An antibody Fv against a VapC-family toxin from Anabaena

The target is a type II toxin-antitoxin system VapC family toxin from an unclassified Anabaena, and the sequence shown may be one domain of it. VapC toxins are generally ribonucleases. The binder is an antibody Fv, a heavy-chain variable domain paired with a light-chain one. All structures and binding effects described here come from computation, not from measurement, and whether any of these designs really binds is unknown. Residues are numbered sequentially along each chain as shown.

Target sequence: MKSEIIIDTSPLVAFIDKSDNFHEWTVEKWKNSRPPLFTCEAVIAESGFLLQNVHGGESAILSLLEAEVIKIPFNLSEEVTVIKQLMQQYQFPCL

Starting design: VH: QVQLVQSGAEVKKPGASVKVSCKASGYTFTDYDIHWVRQAPGQGLEWMGWIYPEFGITNYTQMFQGRVTMTRDTSISTAYMEVSRLRSDDTAVYYCARGLGLGLPDAELGVWGKGTTVTVSS VL: QSALTQPPSASGSPGQSVTISCTGTSSDVGDGYDVSWYQQHPGKAPKLMIYEVSKRPSGVPDRFSGSKSGNTASLTVSGLQAEDEADYYCSSDEGYKAIVFGGGTKLTVL

The predicted pose of the binder on its target:
Amino acid sequence: MKSEIIIDTSPLVAFIDKSDNFHEWTVEKWKNSRPPLFTCEAVIAESGFLLQNVHGGESAILSLLEAEVIKIPFNLSEEVTVIKQLMQQYQFPCL
Amino acid sequence: QVQLVQSGAEVKKPGASVKVSCKASGYTFTDYDIHWVRQAPGQGLEWMGWIYPEFGITNYTQMFQGRVTMTRDTSISTAYMEVSRLRSDDTAVYYCARGLGLGLPDAELGVWGKGTTVTVSS
Amino acid sequence: QSALTQPPSASGSPGQSVTISCTGTSSDVGDGYDVSWYQQHPGKAPKLMIYEVSKRPSGVPDRFSGSKSGNTASLTVSGLQAEDEADYYCSSDEGYKAIVFGGGTKLTVL
């Protein structure tokens, strides 16, 4: 419950894009992860852009959010202190 | 020892509803999704939809939208599928199957119930 | 039409190899590595034989193999045995939205 998993653009895109060279590896890691996986708006926007030519790619991102498999736990402007700590600890790319 | 145990056979009249249960054991129920697949006599497999038990999130095929409801009770590790306004062409074996729990439908259904026969006749 | 296309029947003699095709579209079978194959004996539930195009679950003999080229997946059963007589279904997902099945192939062992 205190072990939070943060997902970056590369793994999210590799999971959704079935033609990605790392797709199978990413699915194996995903199977062993316990939801929710935490992310931020910047990762979602970048992933959506990279998946715009992948069949069902943008829809898959939204489905993961709806199912709470991935979550955006806070508004960036409201949680700067928490985000700063996460960036220092996990090298989280959301700024 | 992963098992899905389904409820018994049902006989219904057109216009009625049927609710089939699928009790899971041998694993953490909320970690994996449950799919419902039916098979009419002498016919192939037809995916109906799925439920992600952690949050009760469902998705149904367009053919069943408005007639099917998939639910769960996490306290007893049980998924349910209900079809309303039954027609004679709903006569089939209804299977529950465990998916991977990815949060999206995936064609890898590794554990199946034995099926529940639903017969719709006047 | 969301069903995948399989031949309605296939046959072989004991010890031979049989290949069953499964043709879909670029949005399902052609969309990556999520093709599965199921064996179903009469009166029983389907059993997963192949997943992720070519992988076998524990307990499935290595004479069952899978492959894919373009929009067509294939299941090959080598060293055919009497117990392999069953219906075989392929499956894939359509852009993570829905699961689709093939129409099924009845495999007869002569």

The starting design is modelled across two helical stretches of the target and the loops beside them. In the third heavy-chain CDR, Leu100 packs on target Lys31, Leu102 on Phe15 and Trp30, and Leu104 on Ala60 and Leu64. The backbone of Leu102 also hydrogen-bonds to Trp30. In the second heavy-chain CDR, Tyr52 rests on target Val69, Phe55 on Ala67 and Glu68, and Ile57 on Ala67. The light chain covers the neighboring surface: Ser27 meets target His55, Asp34 and Asp93 form salt bridges with Lys18, and the side chain of Tyr96 hydrogen-bonds to the backbone of Phe15 while packing on Ile16 and Lys18. Light-chain Glu52 lies near target Glu24 and Glu28, which carry the same charge.

The first round makes the light-chain mutation S27Q. Ser27, in the first CDR, is a small polar residue packed against target His55. The mutation is disfavored by the calculation, and the incumbent stays. The model cannot place Gln27 dependably; a longer, more flexible side chain may be harder to settle here.

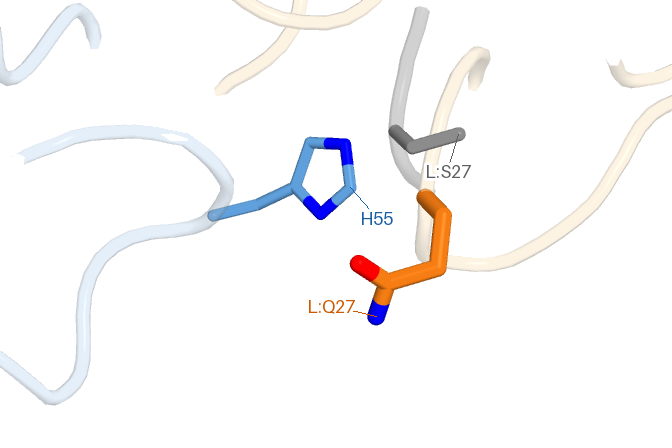
Light-chain S27Q in close-up near target His55, with the old side chain gray, the new one orange and the target's residues blue. These views use one predicted model apiece and draw its polar contacts as dashes; the text follows the consensus of the predictions, so the two can differ.

The next round pairs light-chain D31Y/D93P. Asp31 only brushes target Lys18 and His55, whereas Asp93 holds a salt bridge with Lys18. The pair is computed to be unfavorable, and the incumbent is kept. Neither new residue has a reliable modelled position. Proline has no charge with which to replace the salt bridge, a plausible cost, though the two mutations are not separated.

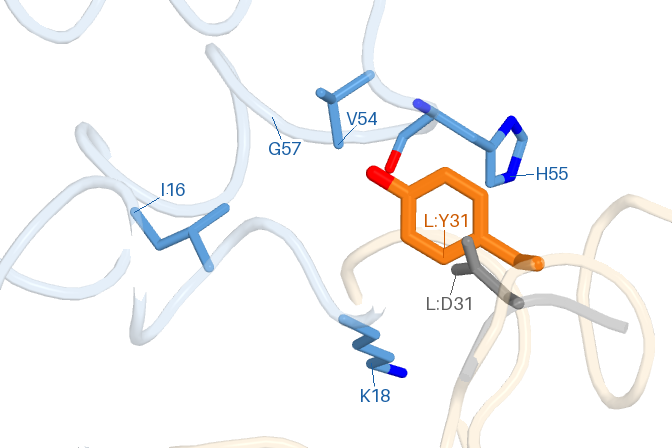
Light-chain D31Y, laid onto the earlier design's pose, near target Lys18 and His55.

Light-chain Y96W follows, in the third CDR. Tyr96 hydrogen-bonds through its side chain to the backbone of target Phe15 and packs on Ile16 and Lys18. This mutation is favored by the calculation and becomes part of the incumbent. Trp96 hydrogen-bonds to the backbone of Ile16 instead, keeps its packing on Ile16 and Lys18, and reaches Ala60 as well. The larger aromatic surface probably helps, since it spans more of the target without giving up a polar contact.

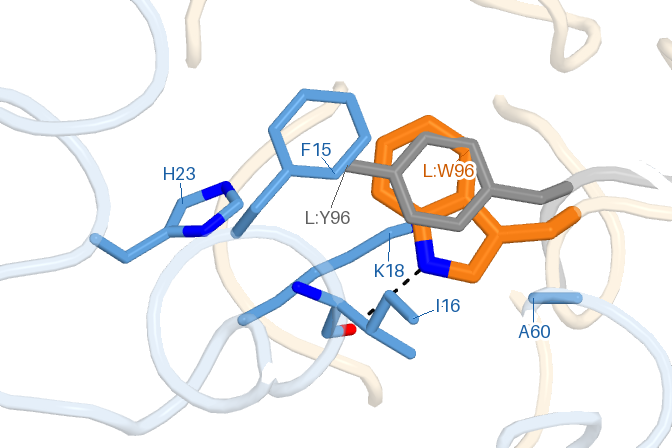
Light-chain Y96W among target Phe15, Ile16, Lys18, His23 and Ala60.

Now heavy-chain L104F is combined with light-chain S26L. Leu104 packs on target Ala60 and Leu64; Ser26 makes only slight contact with His55. Together they are strongly disfavored by the calculation, so the incumbent stands. Neither replacement is placed with confidence. The bulkier ring may not suit the space Leu104 fills, but Leu26 could share the blame.

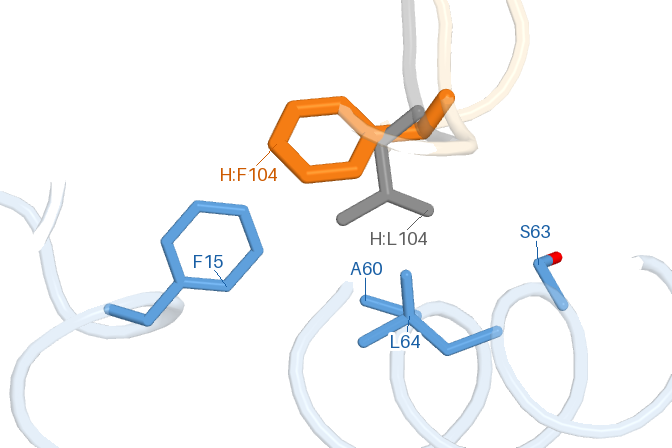
Heavy-chain L104F, laid onto the earlier design's pose, near target Phe15, Ala60, Ser63 and Leu64.

The same leucine changes again in heavy-chain Y52R/L104I. Tyr52 packs on target Val69, and Leu104 still covers Ala60 and Leu64. The calculation finds this pair far worse, and the incumbent is unchanged. The positions of both new side chains are uncertain. Arginine brings a positive charge to a nonpolar valine contact, a likely drawback, while isoleucine has a different shape from leucine; the round cannot apportion the loss.

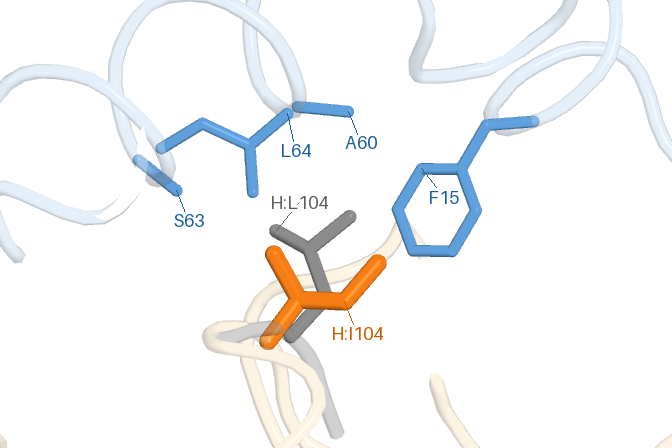
Heavy-chain L104I near target Phe15, Ala60, Ser63 and Leu64.

Light-chain Y33F removes a single hydroxyl group in the first CDR. Tyr33 has only light contact with target Lys18 and Glu24. The mutation is computed to be neutral, and the incumbent is retained. Phe33 has no steady contact with the target, so a modest change at a residue that was contributing little is the simplest reading.

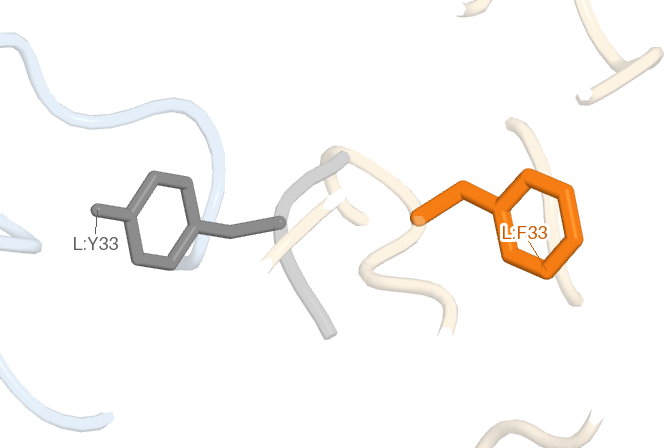
Light-chain Y33F, with the old binder laid onto the new pose and no target residue close enough to be drawn.

In the next round the mutation is heavy-chain L102Y. Leu102 packs on target Phe15 and Trp30, and its backbone hydrogen-bonds to Trp30. The change is computed to be unfavorable; the incumbent remains. Tyr102 packs on Phe15 and Lys31, and light-chain Tyr33 gains packing on His55, but the contacts with Trp30 are gone. Their loss probably outweighs what is gained.

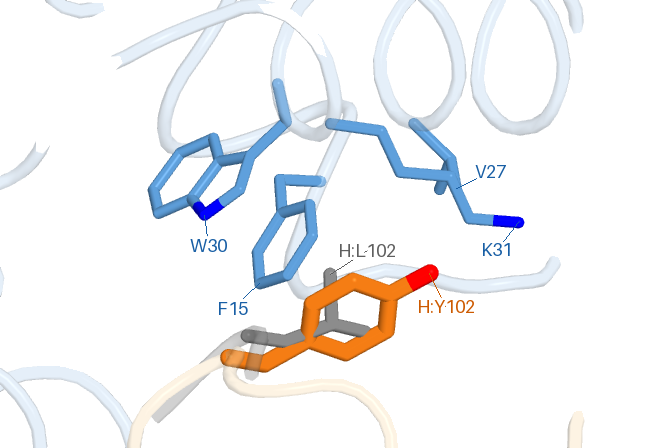
Heavy-chain L102Y near target Phe15, Val27, Trp30 and Lys31.

Heavy-chain G103K puts a long, charged side chain where there was none. Gly103 lies between two of the contact leucines and lightly touches target Leu64, Ala67 and Val69. The mutation is strongly disfavored by the calculation, leaving the incumbent in place. Lys103 cannot be positioned dependably. A large charged group beside these nonpolar residues is a plausible source of the trouble.

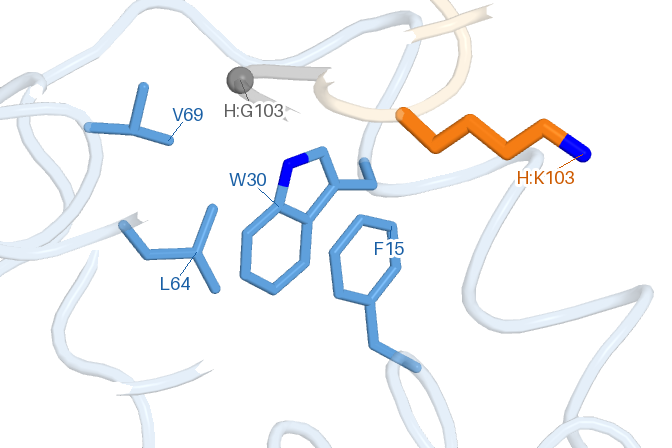
Heavy-chain G103K, laid onto the earlier design's pose, near target Phe15, Trp30, Leu64 and Val69.

Two positions in the second heavy-chain CDR change together in Y52I/I57F. Tyr52 packs on target Val69, and Ile57 packs on Ala67. The pair is computed to be favorable, and both mutations enter the incumbent. Ile52 makes only light contact with Ala67 and Val69, while Phe57 packs on both Glu66 and Ala67. The broader contact of the phenylalanine may account for the gain, although the pair is not resolved into its parts.

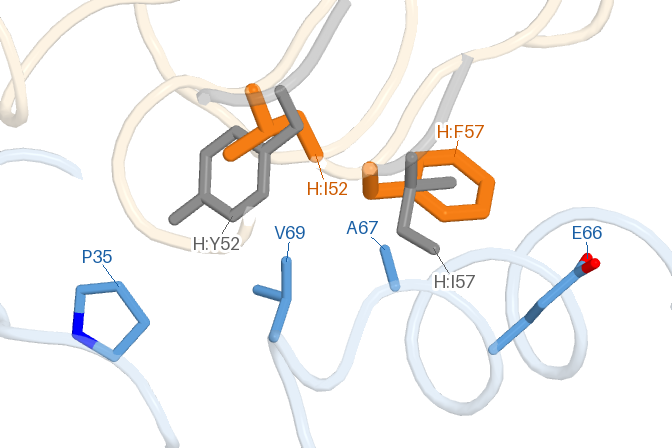
Heavy-chain Y52I/I57F near target Pro35, Glu66, Ala67 and Val69.

Heavy-chain G103D now joins light-chain E94L. Gly103 lightly touches target Leu64 and Val69; Glu94, in the third light-chain CDR, slightly contacts His55. The combination is strongly disfavored by the calculation, and the incumbent is kept. Neither new side chain has a trustworthy position. Asp103, like Lys103 before it, adds bulk and charge beside nonpolar residues, which may be the problem, but E94L is a possible contributor.

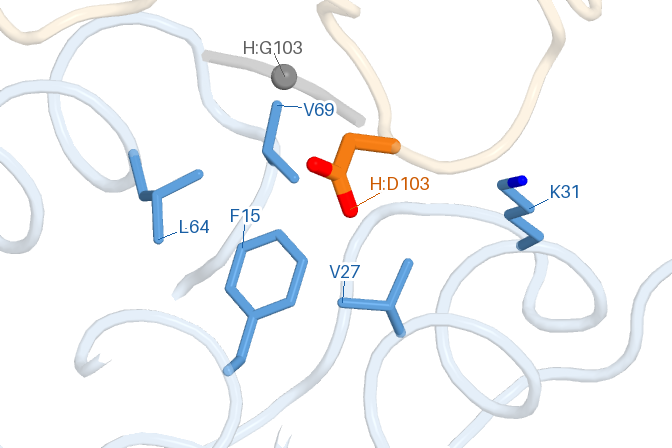
Heavy-chain G103D, laid onto the earlier design's pose, near target Phe15, Val27, Lys31, Leu64 and Val69.

Heavy-chain L102Y returns, this time with light-chain W96V. In the incumbent, Leu102 packs on target Phe15, Val27 and Lys31, with its backbone bonded to Trp30. Trp96 hydrogen-bonds to the Ile16 backbone and packs on Ile16, Lys18 and Ala60. The pair is computed to be far less favorable, so nothing is carried forward. Both replacements are poorly defined in the model. Valine is smaller and has no side-chain hydrogen-bonding group, so it cannot reproduce what Trp96 does; L102Y was already unfavorable alone.

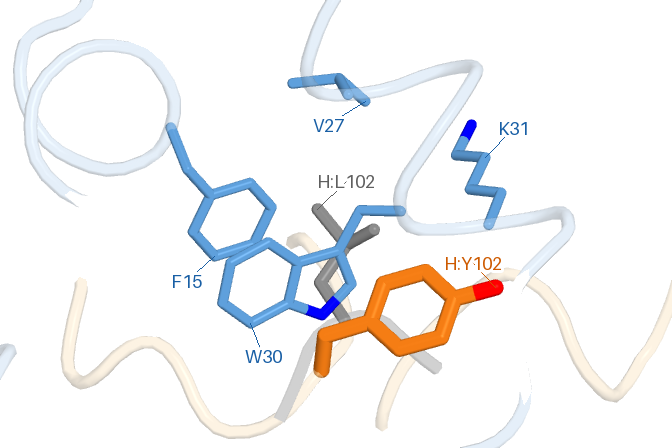
Heavy-chain L102Y near target Phe15, Val27, Trp30 and Lys31, in the round that also carries light-chain W96V.

Light-chain D31G strips a charged side chain from the first CDR. Asp31 has no steady contact with the target in the incumbent. The calculation sees essentially no difference, and the incumbent stays. Gly31 brushes target Lys18, and heavy-chain Leu104 gains packing on Phe15. With so little contact at stake at position 31, a flat result is unsurprising.

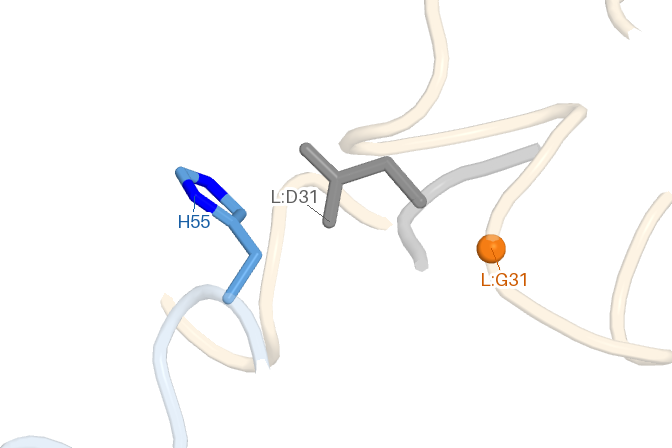
Light-chain D31G near target His55.

Heavy-chain L100Y and light-chain G95Y come next. Leu100 packs on target Lys31, and Gly95 lightly touches His55 and Gly56. The pair is strongly disfavored by the calculation; the incumbent holds. The model settles neither tyrosine. Crowding is a reasonable suspicion where glycine gives way to a large ring, but the effect of L100Y cannot be separated from it.

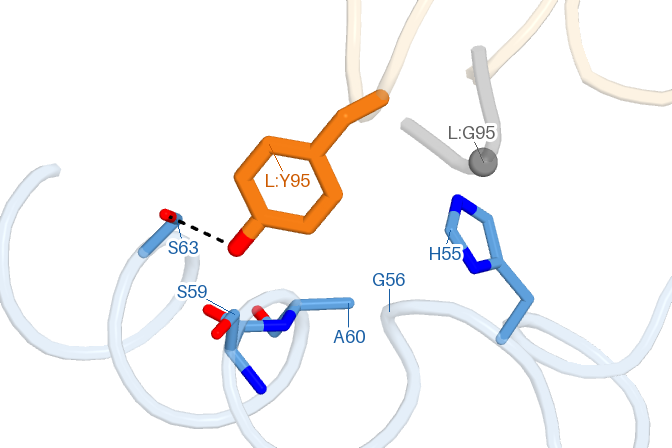
Light-chain G95Y near target His55, Gly56, Ser59, Ala60 and Ser63.

Heavy-chain L104Y is paired with light-chain G30A. Leu104 packs on target Ala60 and Leu64, while Gly30 has no steady contact. The outcome is a large computed loss, and the incumbent survives. Tyr104 packs on Phe15 instead of Ala60 and Leu64; Ala30 still makes no steady contact. Light-chain Trp96 gains packing on Gly56 but loses its hydrogen bond to the Ile16 backbone. The surrendered contacts probably matter, though G30A is not excluded.

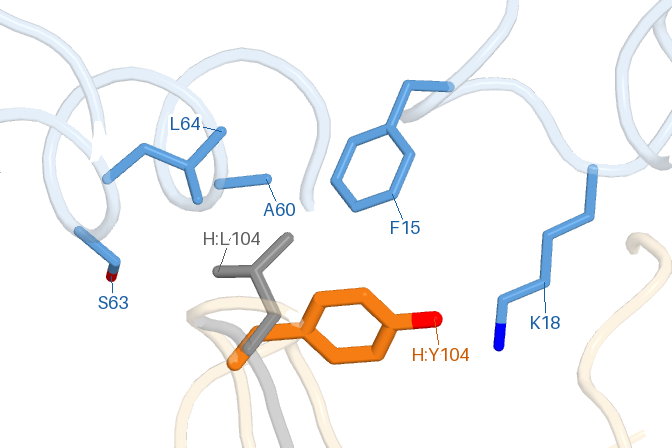
Heavy-chain L104Y near target Phe15, Lys18, Ala60, Ser63 and Leu64.

The following round couples heavy-chain F55Y with light-chain D34S. Phe55 packs on target Pro35, Pro36, Glu68 and Val69, and Asp34 has its salt bridge with Lys18. The pair is computed to be about neutral, and the incumbent is unchanged. Tyr55 packs only on Glu68, and Ser34 merely grazes Lys18. The contacts do not explain why so much apparent loss costs so little.

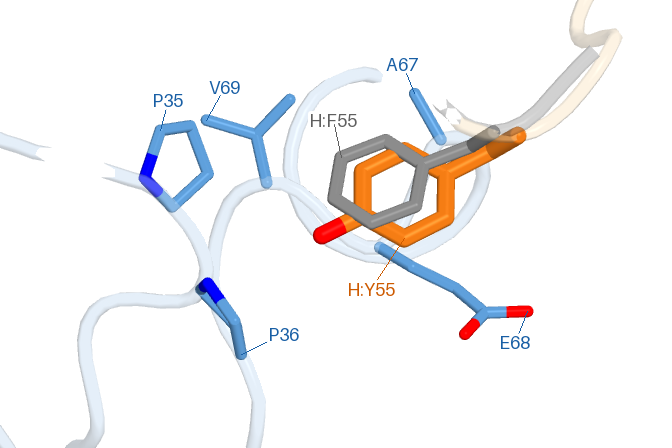
Heavy-chain F55Y near target Pro35, Pro36, Ala67, Glu68 and Val69.

Heavy-chain D31E/F57I changes the first and second CDRs. Asp31 has no steady contact, and Phe57 packs on target Glu66 and Ala67. The calculation strongly disfavors the pair, so the incumbent keeps both original residues. Ile57 retains Ala67 but not Glu66, Glu31 remains without steady contact, and Leu100 loses its packing on Lys31. The smaller contact surface at position 57 likely contributes, though D31E may too.

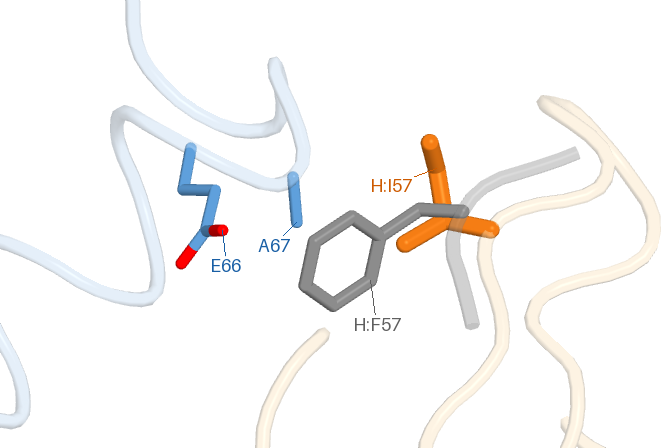
Heavy-chain F57I near target Glu66 and Ala67.

Light-chain D28G/D34H removes two acidic residues from the first CDR. Asp28 has no steady contact, and Asp34 forms a salt bridge with target Lys18. The pair is favored by the calculation, and both mutations are carried forward. His34 packs on Lys18 and hydrogen-bonds to His23, Gly28 touches nothing steadily, and heavy-chain Leu104 gains packing on Phe15. The additional partner for His34 may compensate for the lost salt bridge, but D28G could also play a part.

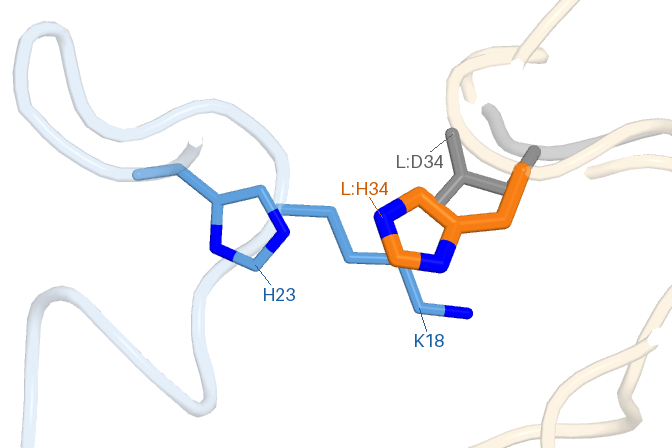
Light-chain D34H near target Lys18 and His23.

Heavy-chain E54Y/L100D alters the second and third CDRs. Glu54 has no steady contact, and Leu100 packs on target Lys31. Together the mutations are computed to be strongly unfavorable, and the incumbent stays. Neither new side chain is confidently placed. An aspartate might be expected to suit a lysine, so the contacts leave this result unexplained.

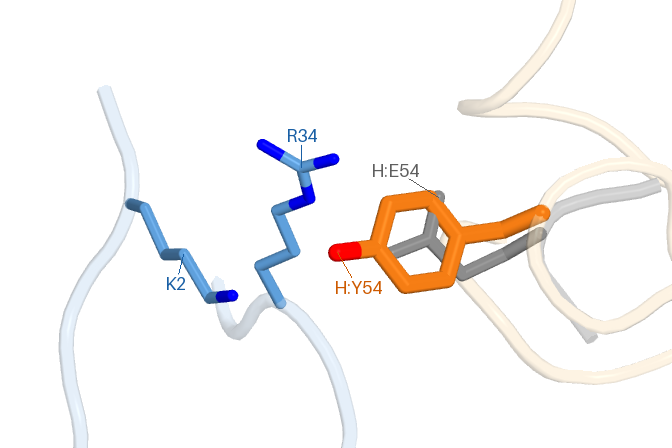
Heavy-chain E54Y, laid onto the earlier design's pose, near target Lys2 and Arg34.

The incumbent at this point is the best design overall, and the calculation strongly favors it over the start. It carries heavy-chain Y52I/I57F and light-chain D28G/D34H/Y96W.

Final design: VH: QVQLVQSGAEVKKPGASVKVSCKASGYTFTDYDIHWVRQAPGQGLEWMGWIIPEFGFTNYTQMFQGRVTMTRDTSISTAYMEVSRLRSDDTAVYYCARGLGLGLPDAELGVWGKGTTVTVSS VL: QSALTQPPSASGSPGQSVTISCTGTSSGVGDGYHVSWYQQHPGKAPKLMIYEVSKRPSGVPDRFSGSKSGNTASLTVSGLQAEDEADYYCSSDEGWKAIVFGGGTKLTVL

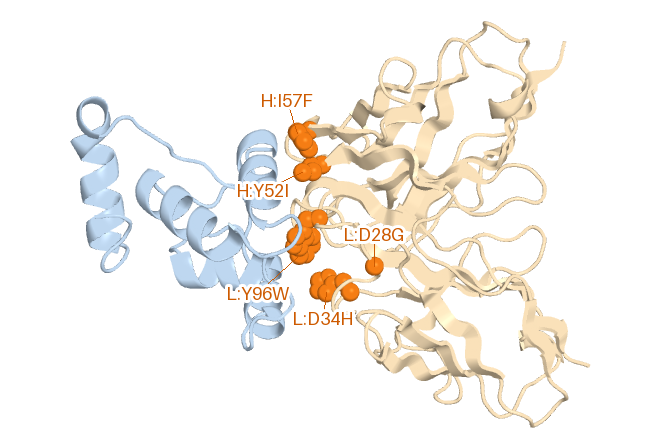
The whole final complex, with the target pale blue, the binder pale orange and the side chains that differ from the start shown as orange spheres.

What the predictions favor is a largely nonpolar heavy-chain contact beside a more polar light-chain one. In the third heavy-chain CDR, leucine is the best residue tried at 100, 102 and 104, against target Lys31, the Phe15 and Trp30 region, and Ala60 with Leu64. Only L102Y is unfavorable by itself; the losses at 100 and 104 always come with a second mutation. Gly103 is best left without a side chain, since lysine alone and aspartate in a pair both fare far worse.

In the second heavy-chain CDR, a broad aromatic at 57 suits Glu66 and Ala67, with the caution that each result there comes from a pair. An aromatic at 55 fits beside Pro35, Pro36, Glu68 and Val69, and phenylalanine and tyrosine appear interchangeable in the one pair that compares them. Isoleucine is acceptable at 52 alongside Phe57, while arginine appears only in a losing pair.

On the light chain, tryptophan at 96 has the clearest support: it combines a side-chain hydrogen bond to the Ile16 backbone with packing on Ile16, Lys18 and Ala60. Near Lys18, an acidic residue at 93 is worth keeping, and histidine at 34 can replace an acid while also reaching His23, though both views rest on paired mutations. Ser27 is better kept than exchanged for glutamine, and a bulky residue at Gly95 is a risk. Positions 31 and 33 tolerate the small changes D31G and Y33F, so they offer freedom rather than much predicted gain.